Notes on an antibody Fv against glutathione S-transferase 3, mitochondrial

The target is glutathione S-transferase 3, mitochondrial, and the binder is an antibody Fv with a heavy chain (prefix H:) and a light chain (prefix L:). Residues without a prefix, or called the target's, belong to the target. Numbering simply runs along each chain as shown. The structures and the binding changes alike are computed, not measured: each change reflects how a structure prediction model rates that variant's interface.

Target sequence: MPVLSKCITVPDGYGYVVLAGIGHVFLNTWLAMKVVNARKKYKIEYPTMYSADNQDFNCIQRAHQNTLENYPTYLFLLLVGGLQYPKIVAGTGAFYIVCRIIYAKGYYTGEPKNRIYGAATSHIAEIVLLGSVVSWAFHELQWVSE

Starting binder sequence, heavy then light chain: VH: EVQLQQSGPELVKPGASVKMSCKASGYTFTDYAIHWVKQKPGQGLEWIGYIATADGETKYNEKFKGKATLTSDKSSSTAYMELSSLTSEDSAVYYCARNQSFDYWGQGTLVTVSA VL: DIVMTQSPATLSVTPGDRVSLSCRASQSIDDNFHWYRQKSHESPRLLIKYGDDLASGIPSRFSGSGSGSDFTLSINSVEPEDVGVYYCQNSDTDSRTFGSGTKLEIK

Modelled complex:
Amino acid sequence: MPVLSKCITVPDGYGYVVLAGIGHVFLNTWLAMKVVNARKKYKIEYPTMYSADNQDFNCIQRAHQNTLENYPTYLFLLLVGGLQYPKIVAGTGAFYIVCRIIYAKGYYTGEPKNRIYGAATSHIAEIVLLGSVVSWAFHELQWVSE
Amino acid sequence: EVQLQQSGPELVKPGASVKMSCKASGYTFTDYAIHWVKQKPGQGLEWIGYIATADGETKYNEKFKGKATLTSDKSSSTAYMELSSLTSEDSAVYYCARNQSFDYWGQGTLVTVSA
Amino acid sequence: DIVMTQSPATLSVTPGDRVSLSCRASQSIDDNFHWYRQKSHESPRLLIKYGDDLASGIPSRFSGSGSGSDFTLSINSVEPEDVGVYYCQNSDTDSRTFGSGTKLEIK
């Protein structure tokens, strides 16, 4: 049987979803610069990832690495969820970035427990984004009539 | 609250060994290295070494290699320092401290070496 | 080894004075540098980490400045509770040397 093709059209306001994604590019750059500056300050040479006795450095490194670990998931949820609810997803995507800044600043205190508020709020944002993606998928599959 | 509780004072004879403890509470023990510092009565501070509590890696000041041995026990959240072949020069207060910055200190363990 | 030279050895002040304690490293240590205060019969306490970062729970009247080899601890308005011996420390991974201390006294 022949494979049927579909077009995906971007809804009005999808540009805001793209702008939220650009915001995360700047977040990644800021986190990376924090690690570069920390390596100079604490004399942690490349390619060492974590220090044996300097948890202040490790916290800065971990804030960057954790955000990168979650970045592919965020991009998927943002770009696909934005096809369903572009303005809600863009706003939630921007809120997620603020939560990651709070997460990173919590880590920068040198006390890992201080990241928890930023982590918890970012997970709330992720749930909203996930709901939008699931909604898009159900509508595309015609599991939901409205 | 972070606390480092050290073992009580020790009175020992020259040539003997002593083992002291530093029990951590109020944080995840394996998150931070434990450093050890010596202070002779009325004098300044000397760094002895550290133990990375996650994997047991140690680093020593050259002056204390062969004198001090650092160990830890994750299950009890306790770091240990053993001093061997004691002399009167080893009479001091010994502190444990957390992290590269020594952000929290124990109360100190007095070791007195007397014939 | 990196020698840490503190001055003055003793500093007598009146409450409310602004004071500065100096510490010089024998070679550049960048920002691998901390300040501690030891009150009589107590363990040392971290005041300033990495040259200028105020430690948790330390009053804002304390500040640190300098980098490389010359470092200064400043107390904006000395209080009676600030009496004690102040130590600087090089915290480079391979060398962790302390200064000889500056004793702060109230007149």

In the starting model, the binder sits over a polar, charged patch of the target: a lysine-rich stretch (K40, K41, K43, with Y42 among them), the segment from A52 to D56, and a third region around T109 to P112. The heavy chain covers the middle. H:H35 hydrogen-bonds to D53, H:Y50 packs against A52 and D53, H:N99 reaches D56 and the backbone of Q55, and H:Q100 pairs backbone to backbone with D53. H:R98 forms a salt bridge with E111. The light chain faces the lysines: L:Y50 lies against K41, Y42 and D56 and hydrogen-bonds to N54 and D56, while L:D53 forms a salt bridge with K41. L:R96 forms another with D53.

If the binder is edited by H:E57G, in CDR-H2, it is predicted to bind the target just as strongly. H:E57 has only a marginal contact with the target's A52, and glycine has none. The likely reason is that there is little here to lose. The incumbent stays as it is.

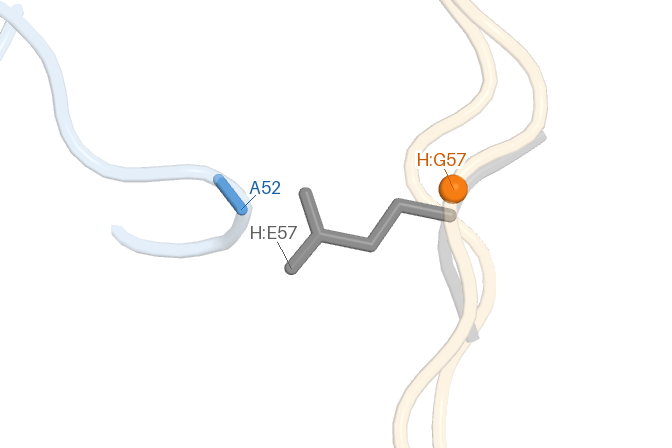
Close-up of H:E57G with target residue A52, the old side chain in gray, the new one in orange and the target in blue. In every panel, a dashed line is a polar contact in that particular model; the description keeps to bonds found in a majority of the models.

Flag on L:N32L, in CDR-L1: possible affinity gain, a plain one in the prediction. L:N32 makes only slight contact with K41, Y42 and K43, whereas leucine packs against Y42 and K43. A greasy side chain probably suits the ring of Y42 and the carbon chain of K43 better than a polar amide that forms no hydrogen bond there. L:N32L is carried forward in the new incumbent.

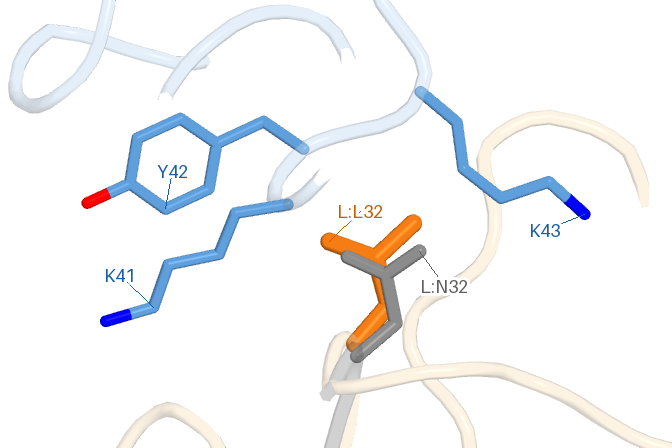
Close-up of L:N32L with target residues K41, Y42 and K43.

Due to L:D30E, also in CDR-L1, the predicted interaction is undisturbed. L:D30 lies at the fringe of K43, and the longer glutamate packs against it. Both side chains are acidic, so the charge facing this lysine is the same before and after, which may be why the extra contact counts for little. The incumbent keeps L:D30.

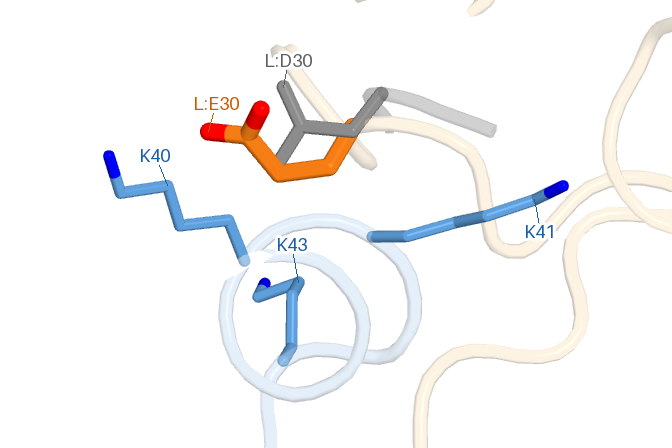
Close-up of L:D30E with target residues K40, K41 and K43.

If L:K49R is made, in the light-chain framework, the binder is expected to bind the target equally well. L:K49 sits loosely near D56 and T109, and arginine forms a salt bridge with D56. In the same model, however, L:D53 loses its salt bridge with K41. One ionic contact gained against one lost could explain the level result. The incumbent is unchanged.

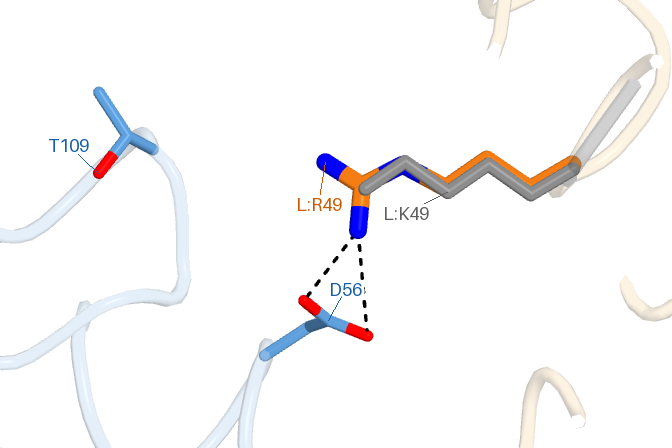
Close-up of L:K49R with target residues D56 and T109.

There is reason to expect that H:F102L + L:D30E + L:D31G makes binding to the target stronger, by a plain margin. H:F102, in CDR-H3, has no steady contact with the target, and neither does its leucine replacement. L:E30 again packs against K43, while L:G31 keeps only the faint contact with K41 that L:D31 has. L:D30E made no difference by itself, so the gain may lie in the other two mutations or in the combination, and the contacts don't say which. All three mutations join the incumbent.

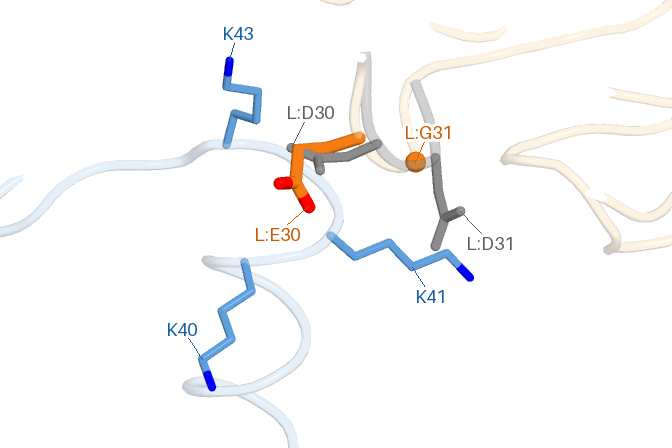
Close-up of L:D30E and L:D31G with target residues K40, K41 and K43.

If the binder is edited by L:Y50W, in CDR-L2, it is predicted to bind the target just as strongly. Tyrosine packs against K41, Y42 and D56 and hydrogen-bonds to N54 and D56. Tryptophan keeps the packing and extends it to N54, but loses both hydrogen bonds, and L:D92 no longer packs against K43. The broader aromatic surface plausibly makes up for the lost polar contacts. The incumbent keeps L:Y50.

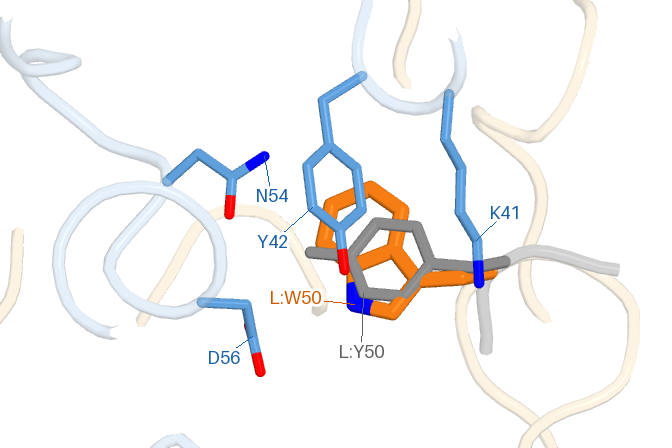
Close-up of L:Y50W with target residues K41, Y42, N54 and D56.

Flag on H:H35K + H:A52Y + H:Q100Y: possible affinity loss, and a large one. The new lysine does form a salt bridge with D53, and H:Y52 still packs against the target's A52. But H:Y100 loses the backbone pairing with D53 that H:Q100 has, H:Y50 comes away from A52, and H:N99 loses its hydrogen bond to D56. All three replacements are larger than the originals, so crowding at the centre of the interface is a reasonable suspicion, though the round can't assign blame to any one of them. The incumbent stands.

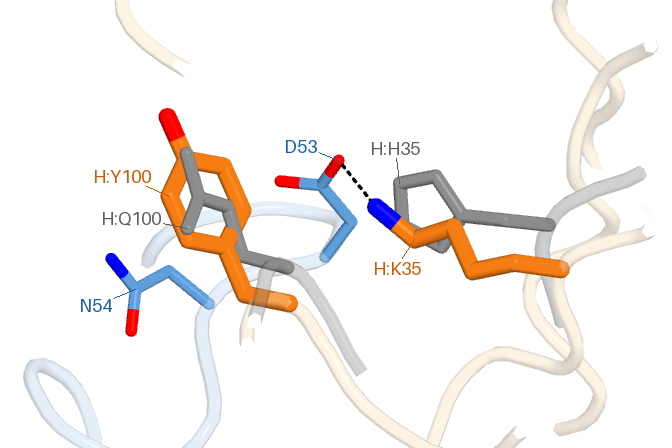
Close-up of H:H35K and H:Q100Y with target residues D53 and N54.

Due to H:S101G + L:Y50H + L:D92A, the predicted interaction is undermined. L:D92, in CDR-L3, forms a salt bridge with K43 in the incumbent, and alanine has no steady contact there. L:H50 still packs against K41, Y42 and D56 but loses the hydrogen bond to N54. H:S101 only grazes D56, and glycine gives up even that. Removing an acid that faces a lysine is a likely contributor, but the three mutations are not separated. None is kept.

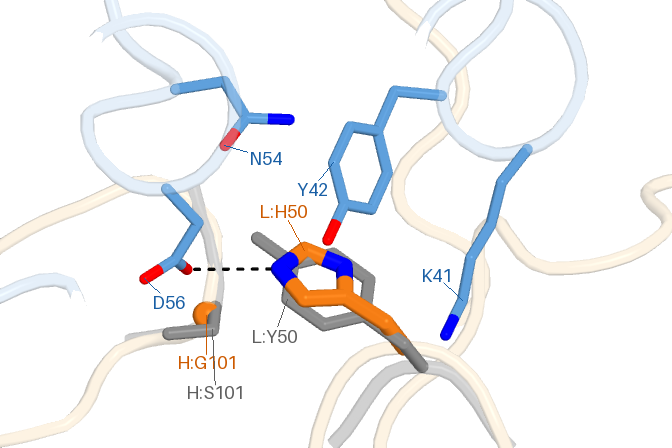
Close-up of H:S101G and L:Y50H with target residues K41, Y42, N54 and D56.

If L:D53Y is made, in CDR-L2, the binder is expected to bind the target worse. The aspartate's salt bridge with K41 becomes a hydrogen bond from tyrosine to the same lysine, and H:N99 also loses its hydrogen bond to D56. A neutral side chain can't balance the lysine's positive charge, which probably accounts for at least part of the loss. L:D53 stays in the incumbent.

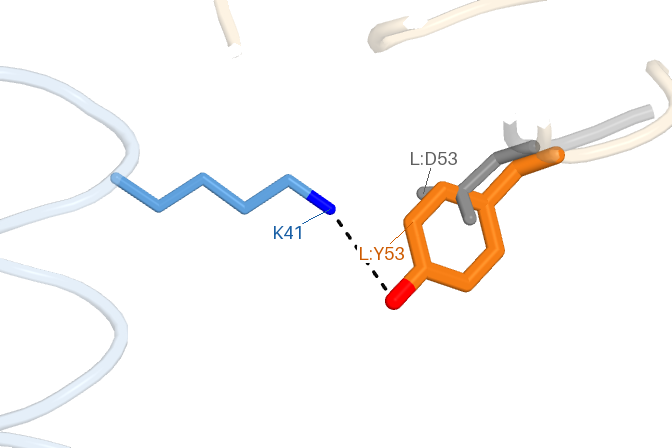
Close-up of L:D53Y with target residue K41.

There is reason to expect that H:D31N + H:Y50G + L:Y50S makes binding to the target much weaker. H:G50 has no steady contact where H:Y50 packs against A52 and D53. L:S50 keeps just a hydrogen bond to Y42, and H:N31 loses the backbone hydrogen bond to Q55. Two aromatic side chains disappear at once, and that loss of surface is the likeliest cause, though their shares can't be told apart. The incumbent is unchanged.

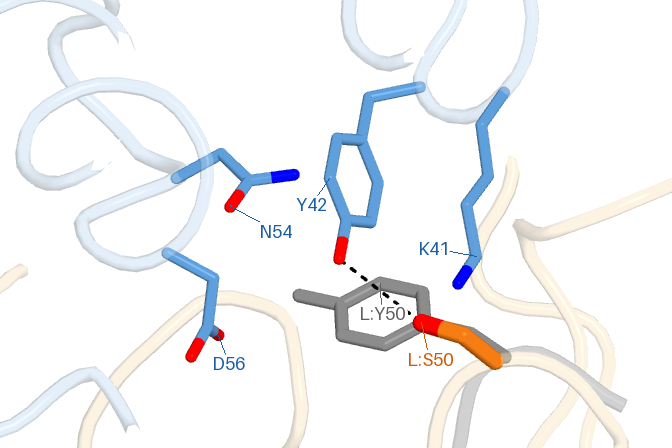
Close-up of L:Y50S with target residues K41, Y42, N54 and D56.

If the binder is edited by H:N99Q, in CDR-H3, it is predicted to bind the target less strongly. Glutamine keeps the hydrogen bond to the backbone of Q55 but loses the one to D56. H:Q100 gains a hydrogen bond to N54, while H:D31 loses its own to Q55 and H:A52 comes away from the target's A52. The amide is the same, so the extra length is the probable problem. H:N99 remains.

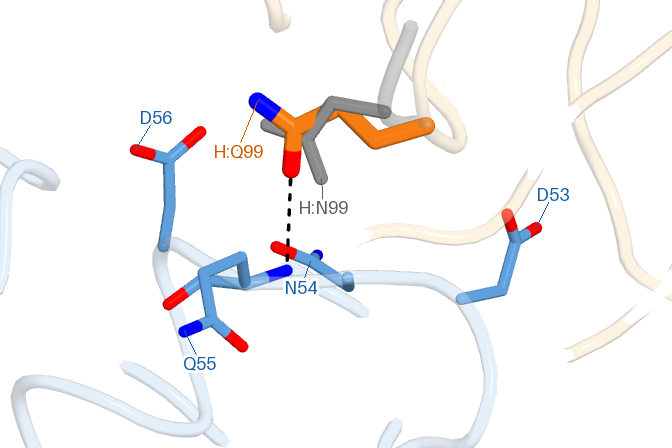
Close-up of H:N99Q with target residues D53, N54, Q55 and D56.

Flag on H:Y32L + H:N99T + H:Q100T: possible affinity loss, again a large one. H:L32 still packs against Q55 but can't make the tyrosine's hydrogen bonds to E111 and the backbone of G110. H:T99 hydrogen-bonds to the backbones of D53 and Q55 but not to D56. H:T100 keeps the backbone pairing with D53 and adds side-chain hydrogen bonds to it. The new bonds evidently don't compensate, and which mutation costs most is unresolved. The incumbent stays.

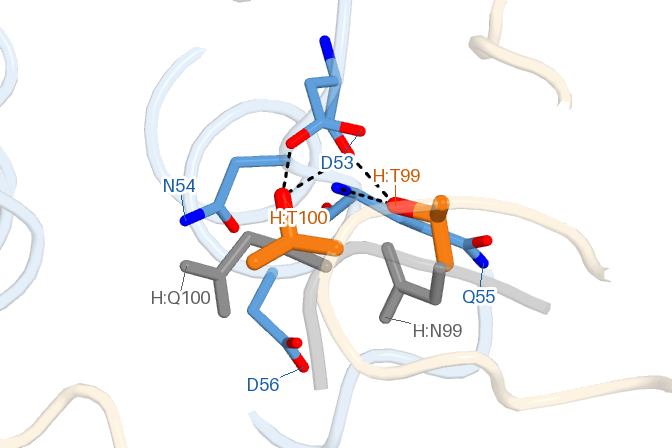
Close-up of H:N99T and H:Q100T with target residues D53, N54, Q55 and D56.

Due to H:Y50H + H:Q100M + L:R96H, the predicted interaction is undermined. H:H50 gains a hydrogen bond to D53 but no longer packs against A52. H:M100 keeps the contacts of H:Q100. L:H96 has no steady contact where L:R96 forms a salt bridge with D53, and that lost charge pair is a plausible cause, though not an isolated one. None of the three is carried forward.

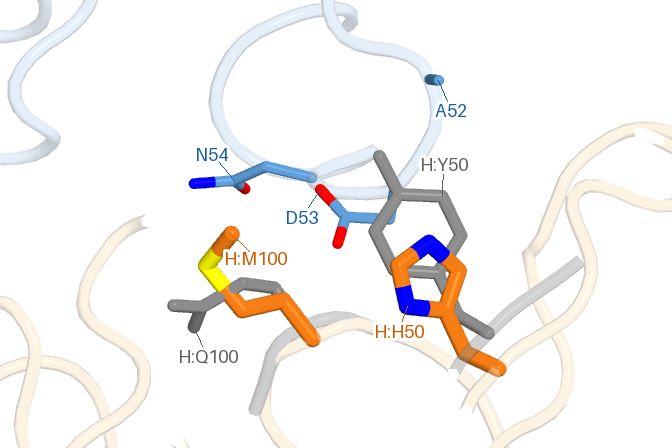
Close-up of H:Y50H and H:Q100M with target residues A52, D53 and N54.

If L:Y50R is made, the binder is expected to bind the target much worse. Arginine packs against K41 and Y42 and hydrogen-bonds to Y42, but it loses the contacts with N54 and D56 and brings a positive charge close to K41. L:D53 also loses its salt bridge with that lysine. Repulsion between like charges is the likely reason. The incumbent keeps L:Y50.

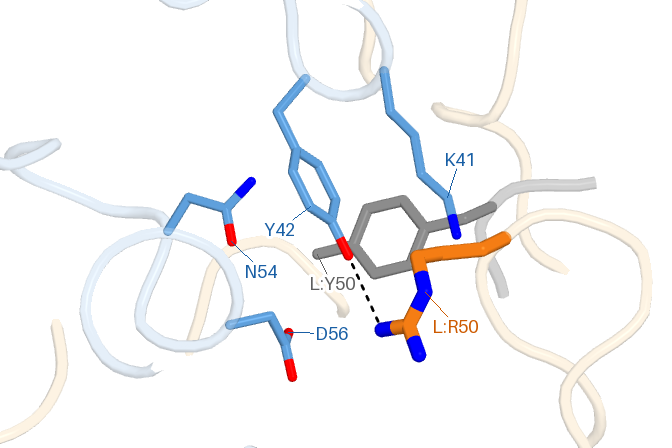
Close-up of L:Y50R with target residues K41, Y42, N54 and D56.

The overall best is therefore the starting design with L:N32L, H:F102L, L:D30E and L:D31G, predicted to bind far better than the start, on an interface modelled with moderate confidence.

Final binder sequence, heavy then light chain: VH: EVQLQQSGPELVKPGASVKMSCKASGYTFTDYAIHWVKQKPGQGLEWIGYIATADGETKYNEKFKGKATLTSDKSSSTAYMELSSLTSEDSAVYYCARNQSLDYWGQGTLVTVSA VL: DIVMTQSPATLSVTPGDRVSLSCRASQSIEGLFHWYRQKSHESPRLLIKYGDDLASGIPSRFSGSGSGSDFTLSINSVEPEDVGVYYCQNSDTDSRTFGSGTKLEIK

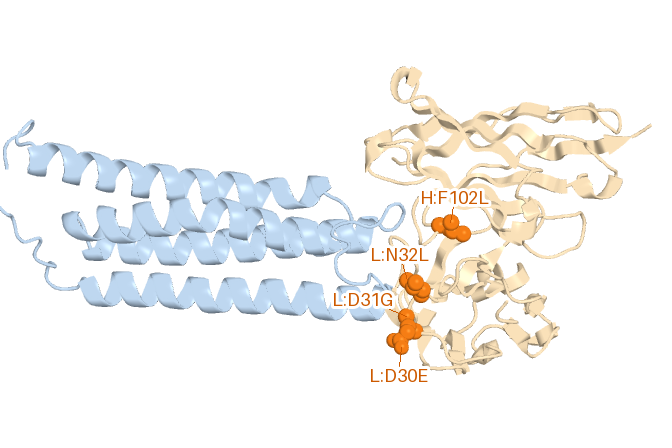
The whole final complex, with the target in pale blue, the binder in pale orange and the side chains that differ from the start as orange spheres.

For this target, the predictions favor a light chain that meets the lysines with acids and carbon-rich surface. L:D53 should stay acidic to pair with K41, and L:L32 should stay greasy against Y42 and K43. At L:30 either acid serves. L:50 wants a large aromatic: tyrosine and tryptophan come out level, arginine is strongly disfavored, and histidine and serine appear only in weaker combinations. L:D92 and L:R96 look worth keeping for their salt bridges with K43 and D53, although each was changed only alongside other mutations. On the heavy chain, H:N99 is best left as it is, since even one extra carbon weakens the prediction. H:Y32, H:H35, H:Y50 and H:Q100 belong to the same central surface and are safest unchanged, with the caveat that none was tested alone. H:E57 and L:K49 tolerate the changes tried. Above all, the things to avoid are positive charge beside K41 and the loss of aromatic surface, and a new hydrogen bond or salt bridge should not be counted as a gain until the contacts lost around it are counted too.